The starting design was a helical minibinder of 81 residues, and it had no reliably predicted position on its target, a bacterial 4-carboxymuconolactone decarboxylase.

Target sequence: MSSEKYEKGLEIRRRVLGDDYVNRSIENANDFNQPLQELVTEYCWGHVWGREGLSMQERSMINLAMISALNRPHELKLHIRGALRNGLSQEQIREVLLQVGIYCGVPAAVDSFRIAREAFAEAEEGM

Starting binder sequence: GLEELREEIEELLEEMESAANEPDAGIRLYAGLDRLSQMAHALGNKEANDKLDEAAFKVFEGEYDAEDAFEVLREQKEALQ

Backbone model:
């Protein structure tokens, strides 16, 4: 029996990152990464994202800022696409990345803008 | 500095090459790759940052097994000599 928190986490993860991505992650899961996938789904998505204190869009904005400031380009691209799916506009994402540039460093923000343009283009192609 | 990053890469390699079949190996390798990527970022080494972040992401997604990640670690260690 899967845990209630895991099932809730999976629902939220699908809502934010999309069914196709999540299905592929589950399909690609193996003995090596499955405990990591379960940990992230239950605790990140089920425990934190599921809290009522902030909306899903607010959580996406905060998450983009943190990932951009930490220079995690592959995770940033994934979460920019998730933010669009979650209802943020490209303008709102731009505002977040501008804020990062001011408080965390312009060079990191410039790289984040490049990644965002790639993600926007892919989303417009129906990716 | 960069010598410290190289040493940390070697330590993760030694730890995980002997532990790759343990139940928590994926979690430990992912966390190690992520930590080393962030260390590379703090040191201004964009190539190591990007490559280690990519490896962590691919381990998370199931595209990389442990040996794939070890290859990336070895390449980055050599690049830092």

All structures, and the effect of every change, were computed rather than measured. Each round altered the binder and was compared with the parent sequence, meaning the best design up to that point.

In the first round, K46A/V59Y, when placed in the parent sequence, shifted predicted binding unfavorably. Both changes lay in the binder's third helix, where one removed a positive charge and the other replaced a compact hydrophobic side chain with a large aromatic one. Neither design could be placed on the target with confidence, so contacts did not explain the result. The starting design remained the parent sequence.

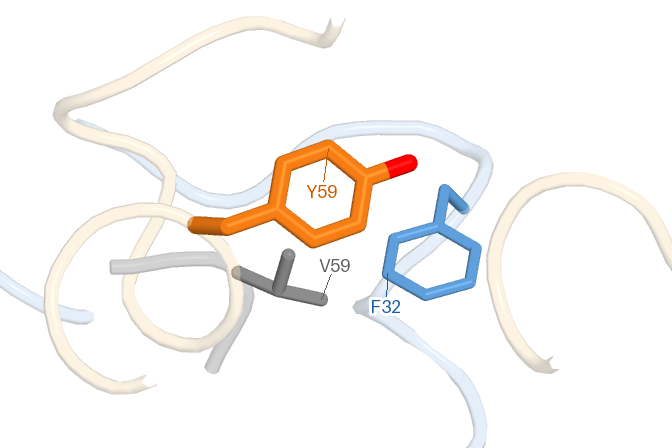
V59Y beside target Phe32, with the old side chain in gray, the new one in orange and the target in blue. Dashes in these pictures mark polar contacts in a single prediction; the discussion ignores those that don't recur across predictions.

Round two, H41E/F60L, was a predicted regression from the parent sequence. It put a negative charge in the binder's second helix and exchanged an aromatic ring in the third for a smaller aliphatic group. The binder's position was still uncertain, so the loss could not be traced to either change, and both were dropped.

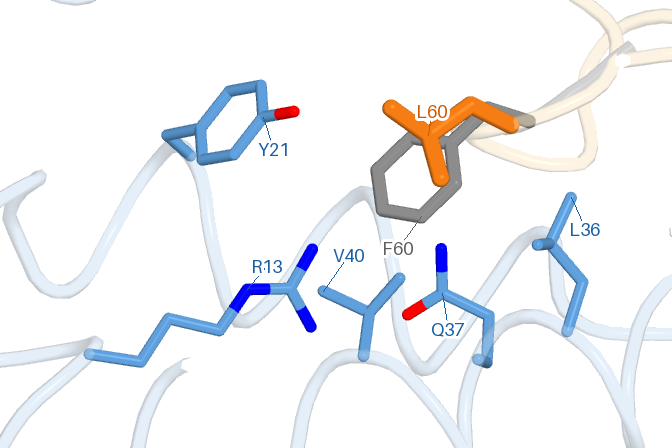
F60L with target Arg13, Tyr21, Leu36, Gln37 and Val40.

Due to Y30A, in round three, the modelled interaction was undermined. Cutting this second-helix tyrosine back to alanine removed both its ring and its hydroxyl. The tyrosine evidently contributed something, although without a dependable complex it was unclear whether it served the interface or the binder's own fold. It was retained.

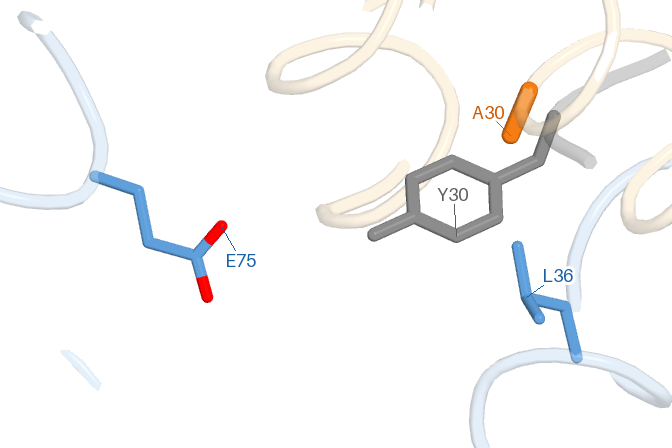
Y30A with target Leu36 and Glu75.

Round four modified the binder through F60V/E61L, and its predicted affinity fell. At the end of the third helix, an aromatic residue became a small branched one and its acidic neighbor became hydrophobic. There were again no trustworthy contacts to compare, and the pair was discarded. Both variants that shrank binder Phe60 had fared worse, which hinted that the ring mattered, but each carried a second change.

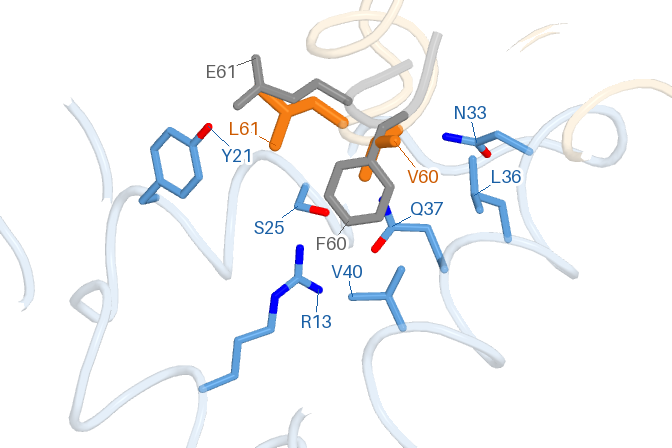
F60V/E61L with target residues including Arg13, Tyr21, Asn33, Leu36, Gln37 and Val40.

Versus the parent sequence, the D34E/Q38Y variant of round five was predicted to be about as good a binder. It lengthened an acidic side chain on the second helix and swapped an amide for an aromatic ring one turn along. The binder still found no definite placement, so the tie said little about what either position preferred. Neither change was kept.

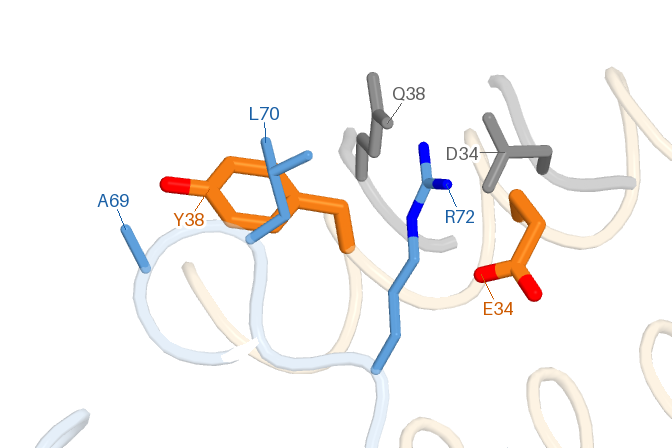
D34E/Q38Y with target Ala69, Leu70 and Arg72.

In round six, variant N49H/D65M was computed to be affinity-enhancing. The binder now took up a defined position. Its new His49, on the third helix, lay against target Asn71 and hydrogen-bonded to that residue's backbone, while its new Met65, in the loop after that helix, rested on target Phe32.

Methionine offers an aromatic ring a flexible, nonpolar partner, whereas aspartate is costly to remove from water. Histidine combines a flat surface with hydrogen-bonding nitrogens, which suits an exposed polar loop. The changes may have anchored the binder at separate patches, but their shares of the gain could not be told apart. Both entered the parent sequence.

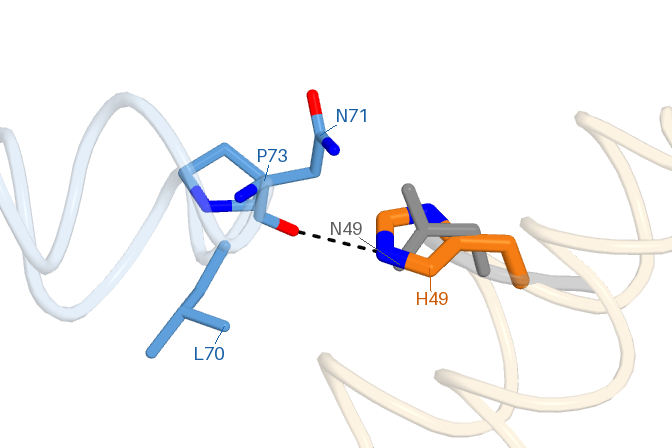
N49H with target Leu70, Asn71 and Pro73.

D53Y, placed in that parent sequence in round seven, shifted predicted binding very favorably. Binder Asp53, on the third helix, had only grazed the target from Asn71 to His74. The tyrosine lay along target Arg72, Pro73, His74 and Glu75, and formed hydrogen bonds to the backbone of His74 and to Glu75. Its ring probably filled space that the short aspartate could not, and losing a negative charge near target Glu75 may also have helped.

Contacts on the second helix adjusted as well. Binder Gln38 and His41 settled against target Leu70, and His41 traded its hydrogen bond to target Asn71 for one to the backbone of target Ala69. Since it came alone, D53Y could be credited with the whole gain, and it was carried forward.

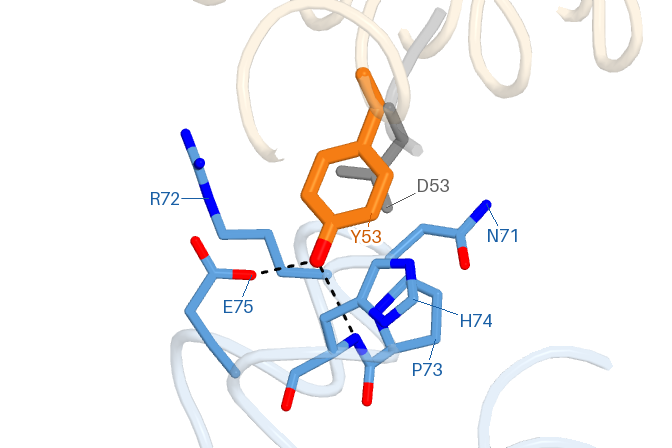
D53Y with target Asn71, Arg72, Pro73, His74 and Glu75.

Round eight brought P23I/M65A, a step back from the parent sequence in predicted binding. Binder position 23, in a loop, only brushed target Pro35 whether it held proline or isoleucine. At binder position 65, alanine kept little of the contact that methionine had made with target Phe32. That lost nonpolar cover was the visible explanation, though removing a proline could also have loosened its loop. The pair was not adopted.

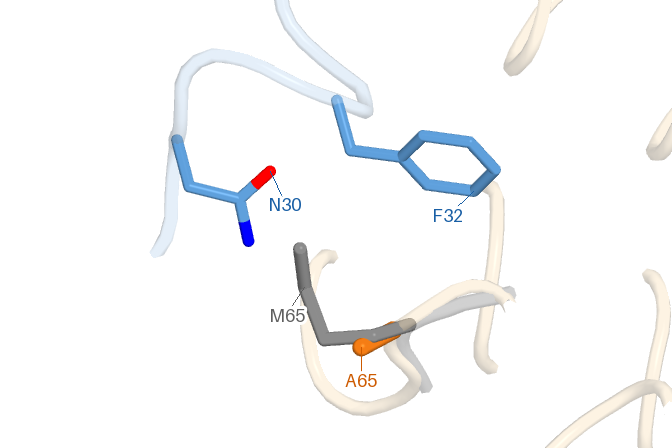
M65A with target Asn30 and Phe32.

With H41M/Y64L, in round nine, the modelled interaction was severely undermined. Binder Met41 still leaned on target Leu70 but could not donate histidine's hydrogen bond to the backbone of target Ala69. In the binder's loop, Tyr64 had made glancing contact with target Phe32, and leucine made no lasting contact at all.

Nearby, binder Gly62 lost its backbone hydrogen bond to target Asn30, and binder Met65 came away from target Phe32. Both patches thus suffered, which might account for the size of the drop, but neither change could be singled out. The parent sequence stood.

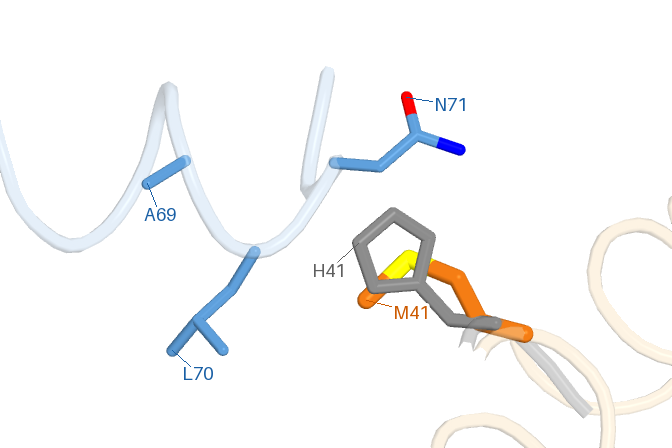
H41M with target Ala69, Leu70 and Asn71.

Round ten modified the binder through F60Y, and its predicted affinity held about steady. Binder Phe60 nestled against target Leu36, Gln37 and Val40, while its backbone hydrogen-bonded to target Asn33 and Gln37. Tyrosine preserved all of this and added a hydrogen bond to target Arg13. The new bond may only have repaid the cost of taking the hydroxyl out of water, a common reason why an extra polar contact brings no gain. Phenylalanine stayed.

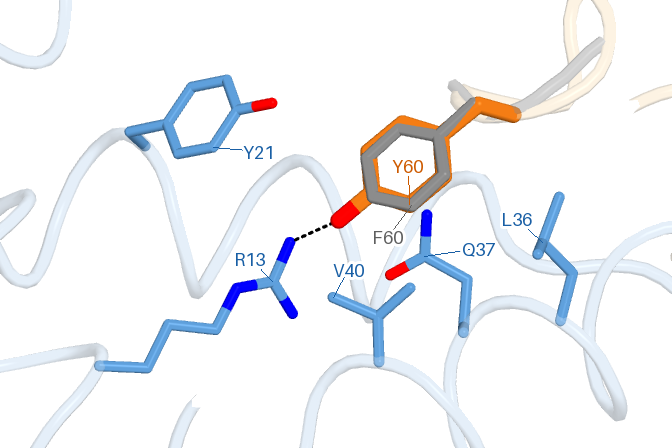
F60Y with target Arg13, Tyr21, Leu36, Gln37 and Val40.

Compared with the parent sequence, the P23S variant of round eleven was expected to bind about equally well. Serine, like proline, merely skimmed target Pro35, as befitted a position at the rim of the interface. The change was not kept. It did suggest that the proline was dispensable and that M65A was the likelier cause of the loss in round eight, although isoleucine need not behave like serine.

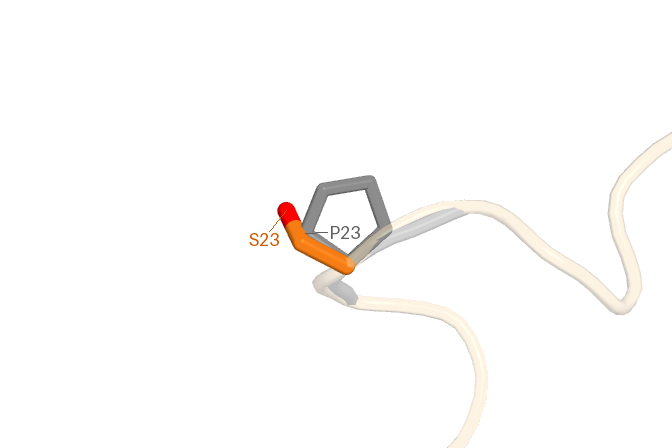
P23S, with no target residue near enough to be drawn.

In round twelve, variant Q38E/Y53Q was computed to be strongly affinity-lowering. In the parent sequence, binder Gln38 touched target Leu70 and hydrogen-bonded to its backbone, and binder Tyr53 spanned the target from Arg72 to Glu75. The variant could no longer be placed reliably. Glutamate cannot donate a hydrogen bond to a backbone carbonyl as glutamine can, and glutamine lacks tyrosine's broad, rigid face. Either change could have released this patch, and both were rejected.

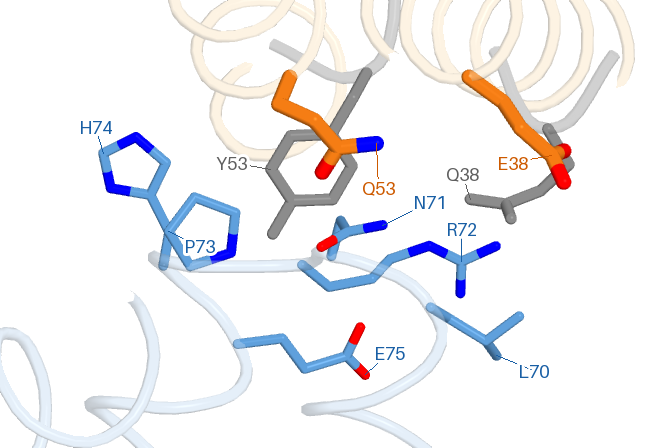
Q38E/Y53Q with the target stretch from Leu70 to Glu75.

E54R/Y64H, when introduced in round thirteen, shifted predicted binding very unfavorably. Binder Glu54, on the third helix, had lain against target His74 and hydrogen-bonded to it, whereas binder Tyr64 had scarcely reached target Phe32. The variant had no dependable position from which to read new contacts. Reversing the charge beside target His74 was a plausible cause. However, both variants that replaced binder Tyr64 did very badly, so that residue may have supported its loop from within the binder. The parent sequence was unchanged.

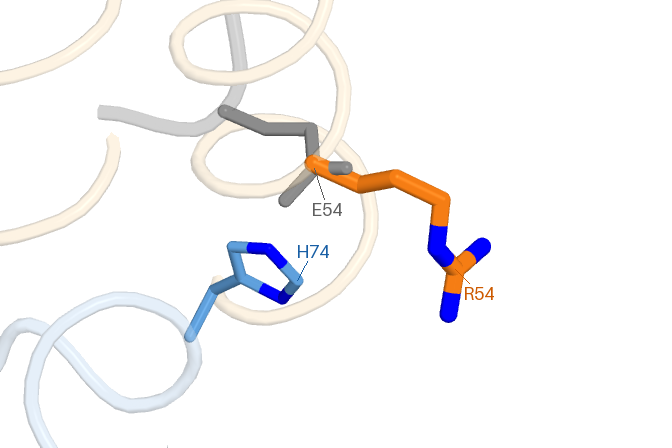
E54R with target His74.

Round fourteen, G26A/D34N, was a predicted improvement on the parent sequence. Both changes lay in the second helix. Binder Gly26 had hardly met target Phe32 and Leu36, and alanine's methyl group fitted against both. Alanine also favors a helix more than glycine does.

At binder position 34, a salt bridge to target Arg72 gave way to a hydrogen bond from the neutral asparagine. Binder Tyr30 gained a hydrogen bond to the same arginine, while binder His41 drew away from target Leu70. The benefit could have come from the snugger nonpolar fit, the rearrangement around the arginine, or both. The two changes were carried forward together.

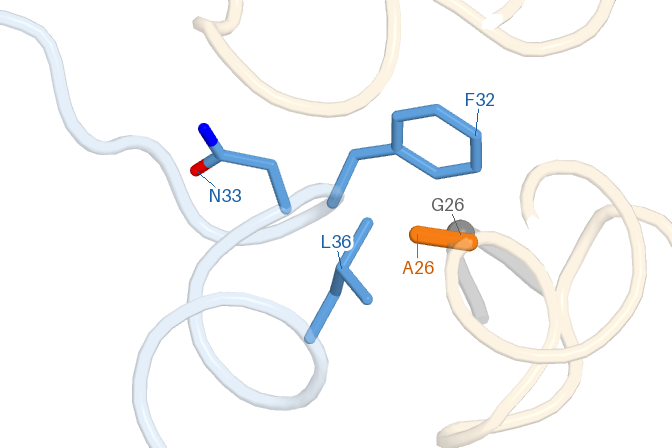
G26A with target Phe32, Asn33 and Leu36.

Due to A26H/Y53Q, in round fifteen, the modelled interaction was greatly weakened, and the binder lost its defined position. Histidine may have been too bulky and polar for the spot that binder Ala26 occupied against target Phe32 and Leu36. Glutamine again removed the ring that had covered target Arg72 to Glu75. Both variants containing Y53Q had now fallen sharply, consistent with a need for that ring, although Y53Q was never tried alone. The pair was dropped.

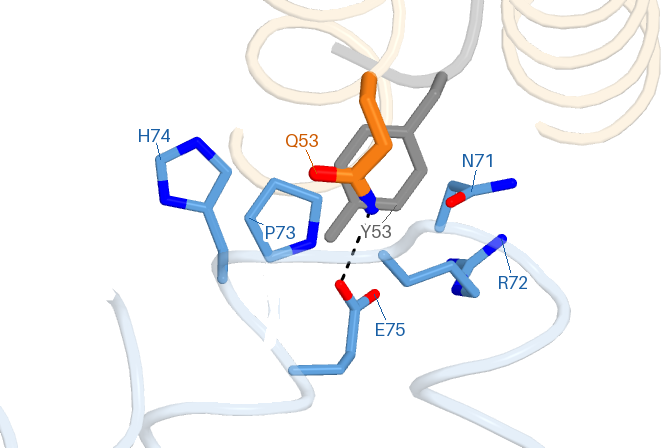
Y53Q with target Asn71, Arg72, Pro73, His74 and Glu75.

Round sixteen modified the binder through F60Y/G62E, and its predicted affinity fell steeply. Binder Tyr60 kept phenylalanine's contacts and reached target Arg13, as it had before. In the adjoining loop, the backbone hydrogen bond from binder position 62 moved from target Asn30 to Asn33, which also gained a bond from the backbone of binder Val59. Further off, binder Ala26 lost its close fit with target Leu36, as did binder Phe57 with target Glu75.

Because F60Y alone had been neutral in an earlier parent sequence, suspicion fell mainly on G62E. Glycine allows backbone angles that other residues resist, so glutamate may have reshaped the loop and shifted the binder. Neither change was kept.

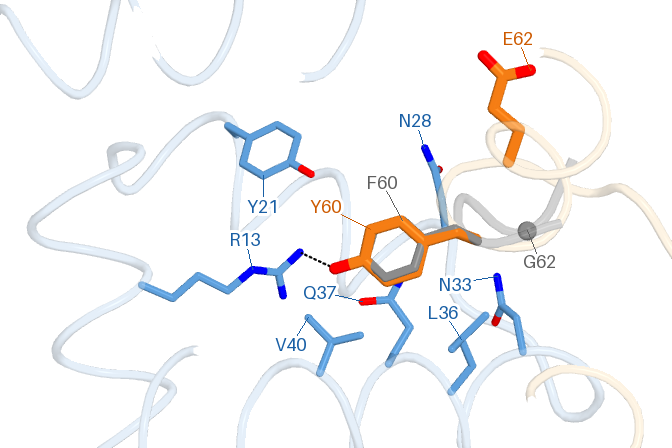
F60Y/G62E with target residues including Arg13, Asn28, Asn33, Leu36, Gln37 and Val40.

Versus the parent sequence, the L29M/F57N variant of round seventeen was predicted to be much the weaker binder. Binder Leu29, on the second helix, had pressed against target Phe32, which methionine only grazed. Binder Phe57, on the third, had covered target His74 and Glu75, while asparagine kept just a faint contact with His74.

Neighboring contacts suffered too. Binder Tyr30 lost its hydrogen bond to target Arg72, and binder Tyr53 and Glu54 no longer sat closely against target Glu75 and His74, respectively. A new hydrogen bond from binder Tyr53 to the backbone of target Glu75 did not compensate. Poorer packing on both patches was the likely cause, with each change's share unknown, and the variant was set aside.

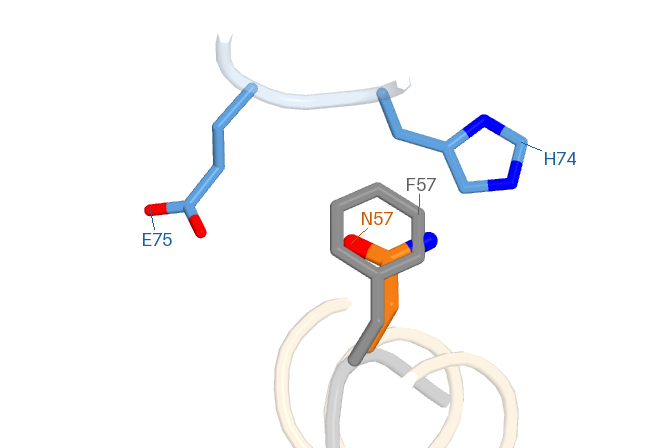
F57N with target His74 and Glu75.

The best design overall came from round fourteen and carried G26A/D34N/N49H/D53Y/D65M. It had a confidently modelled interface and was predicted to bind far better than the starting design.

Final binder sequence: GLEELREEIEELLEEMESAANEPDAAIRLYAGLNRLSQMAHALGNKEAHDKLYEAAFKVFEGEYMAEDAFEVLREQKEALQ

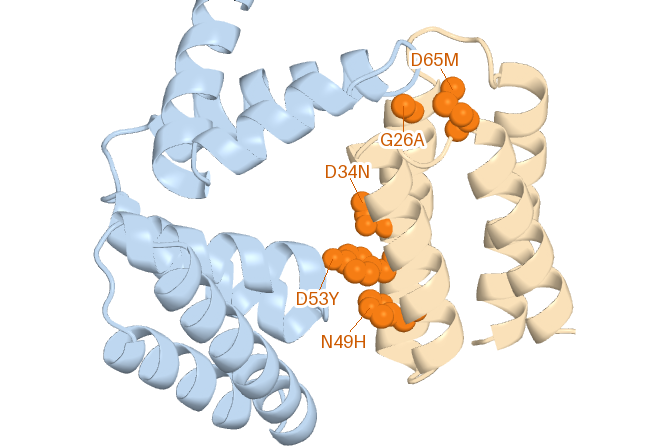
The whole final complex, with the target in pale blue, the binder in pale orange and the side chains that differ from the start as orange spheres.

The predictions favored a binder that held two patches of this target at once. Along target Ala69 to Glu75, they favored aromatic surfaces combined with hydrogen bonding. Tyrosine at binder position 53 had the clearest support, as the only change that improved the design on its own. Beside it, binder Phe57 and Glu54 met target His74, and binder Tyr30 and Asn34 engaged target Arg72. Binder Gln38, His41 and His49 supplied polar side chains that reached the target's backbone.

Around target Phe32, Pro35, Leu36, Leu39 and Val40, the favored side chains were mostly nonpolar. The binder presented a small alanine at 26, an aromatic ring at 60, where phenylalanine and tyrosine served about equally, and a long methionine at 65. Its Ile27, Leu29, Tyr30, Val59 and Ala66 completed that surface, and its backbone at Phe60 and Gly62 bonded to target Asn30, Asn33 and Gln37.

The predictions disfavored variants that removed the binder's rings at 30, 53, 57 or 60, put bulk at 26, shortened Met65, or replaced Gly62 or Tyr64. They also went against an acid at 38, methionine at 29 or 41, and arginine at 54. Most of these cautions rested on paired changes, so they applied less firmly to any one position. Overall, the predictions favored keeping close packing on both patches, and an added hydrogen bond was not enough by itself.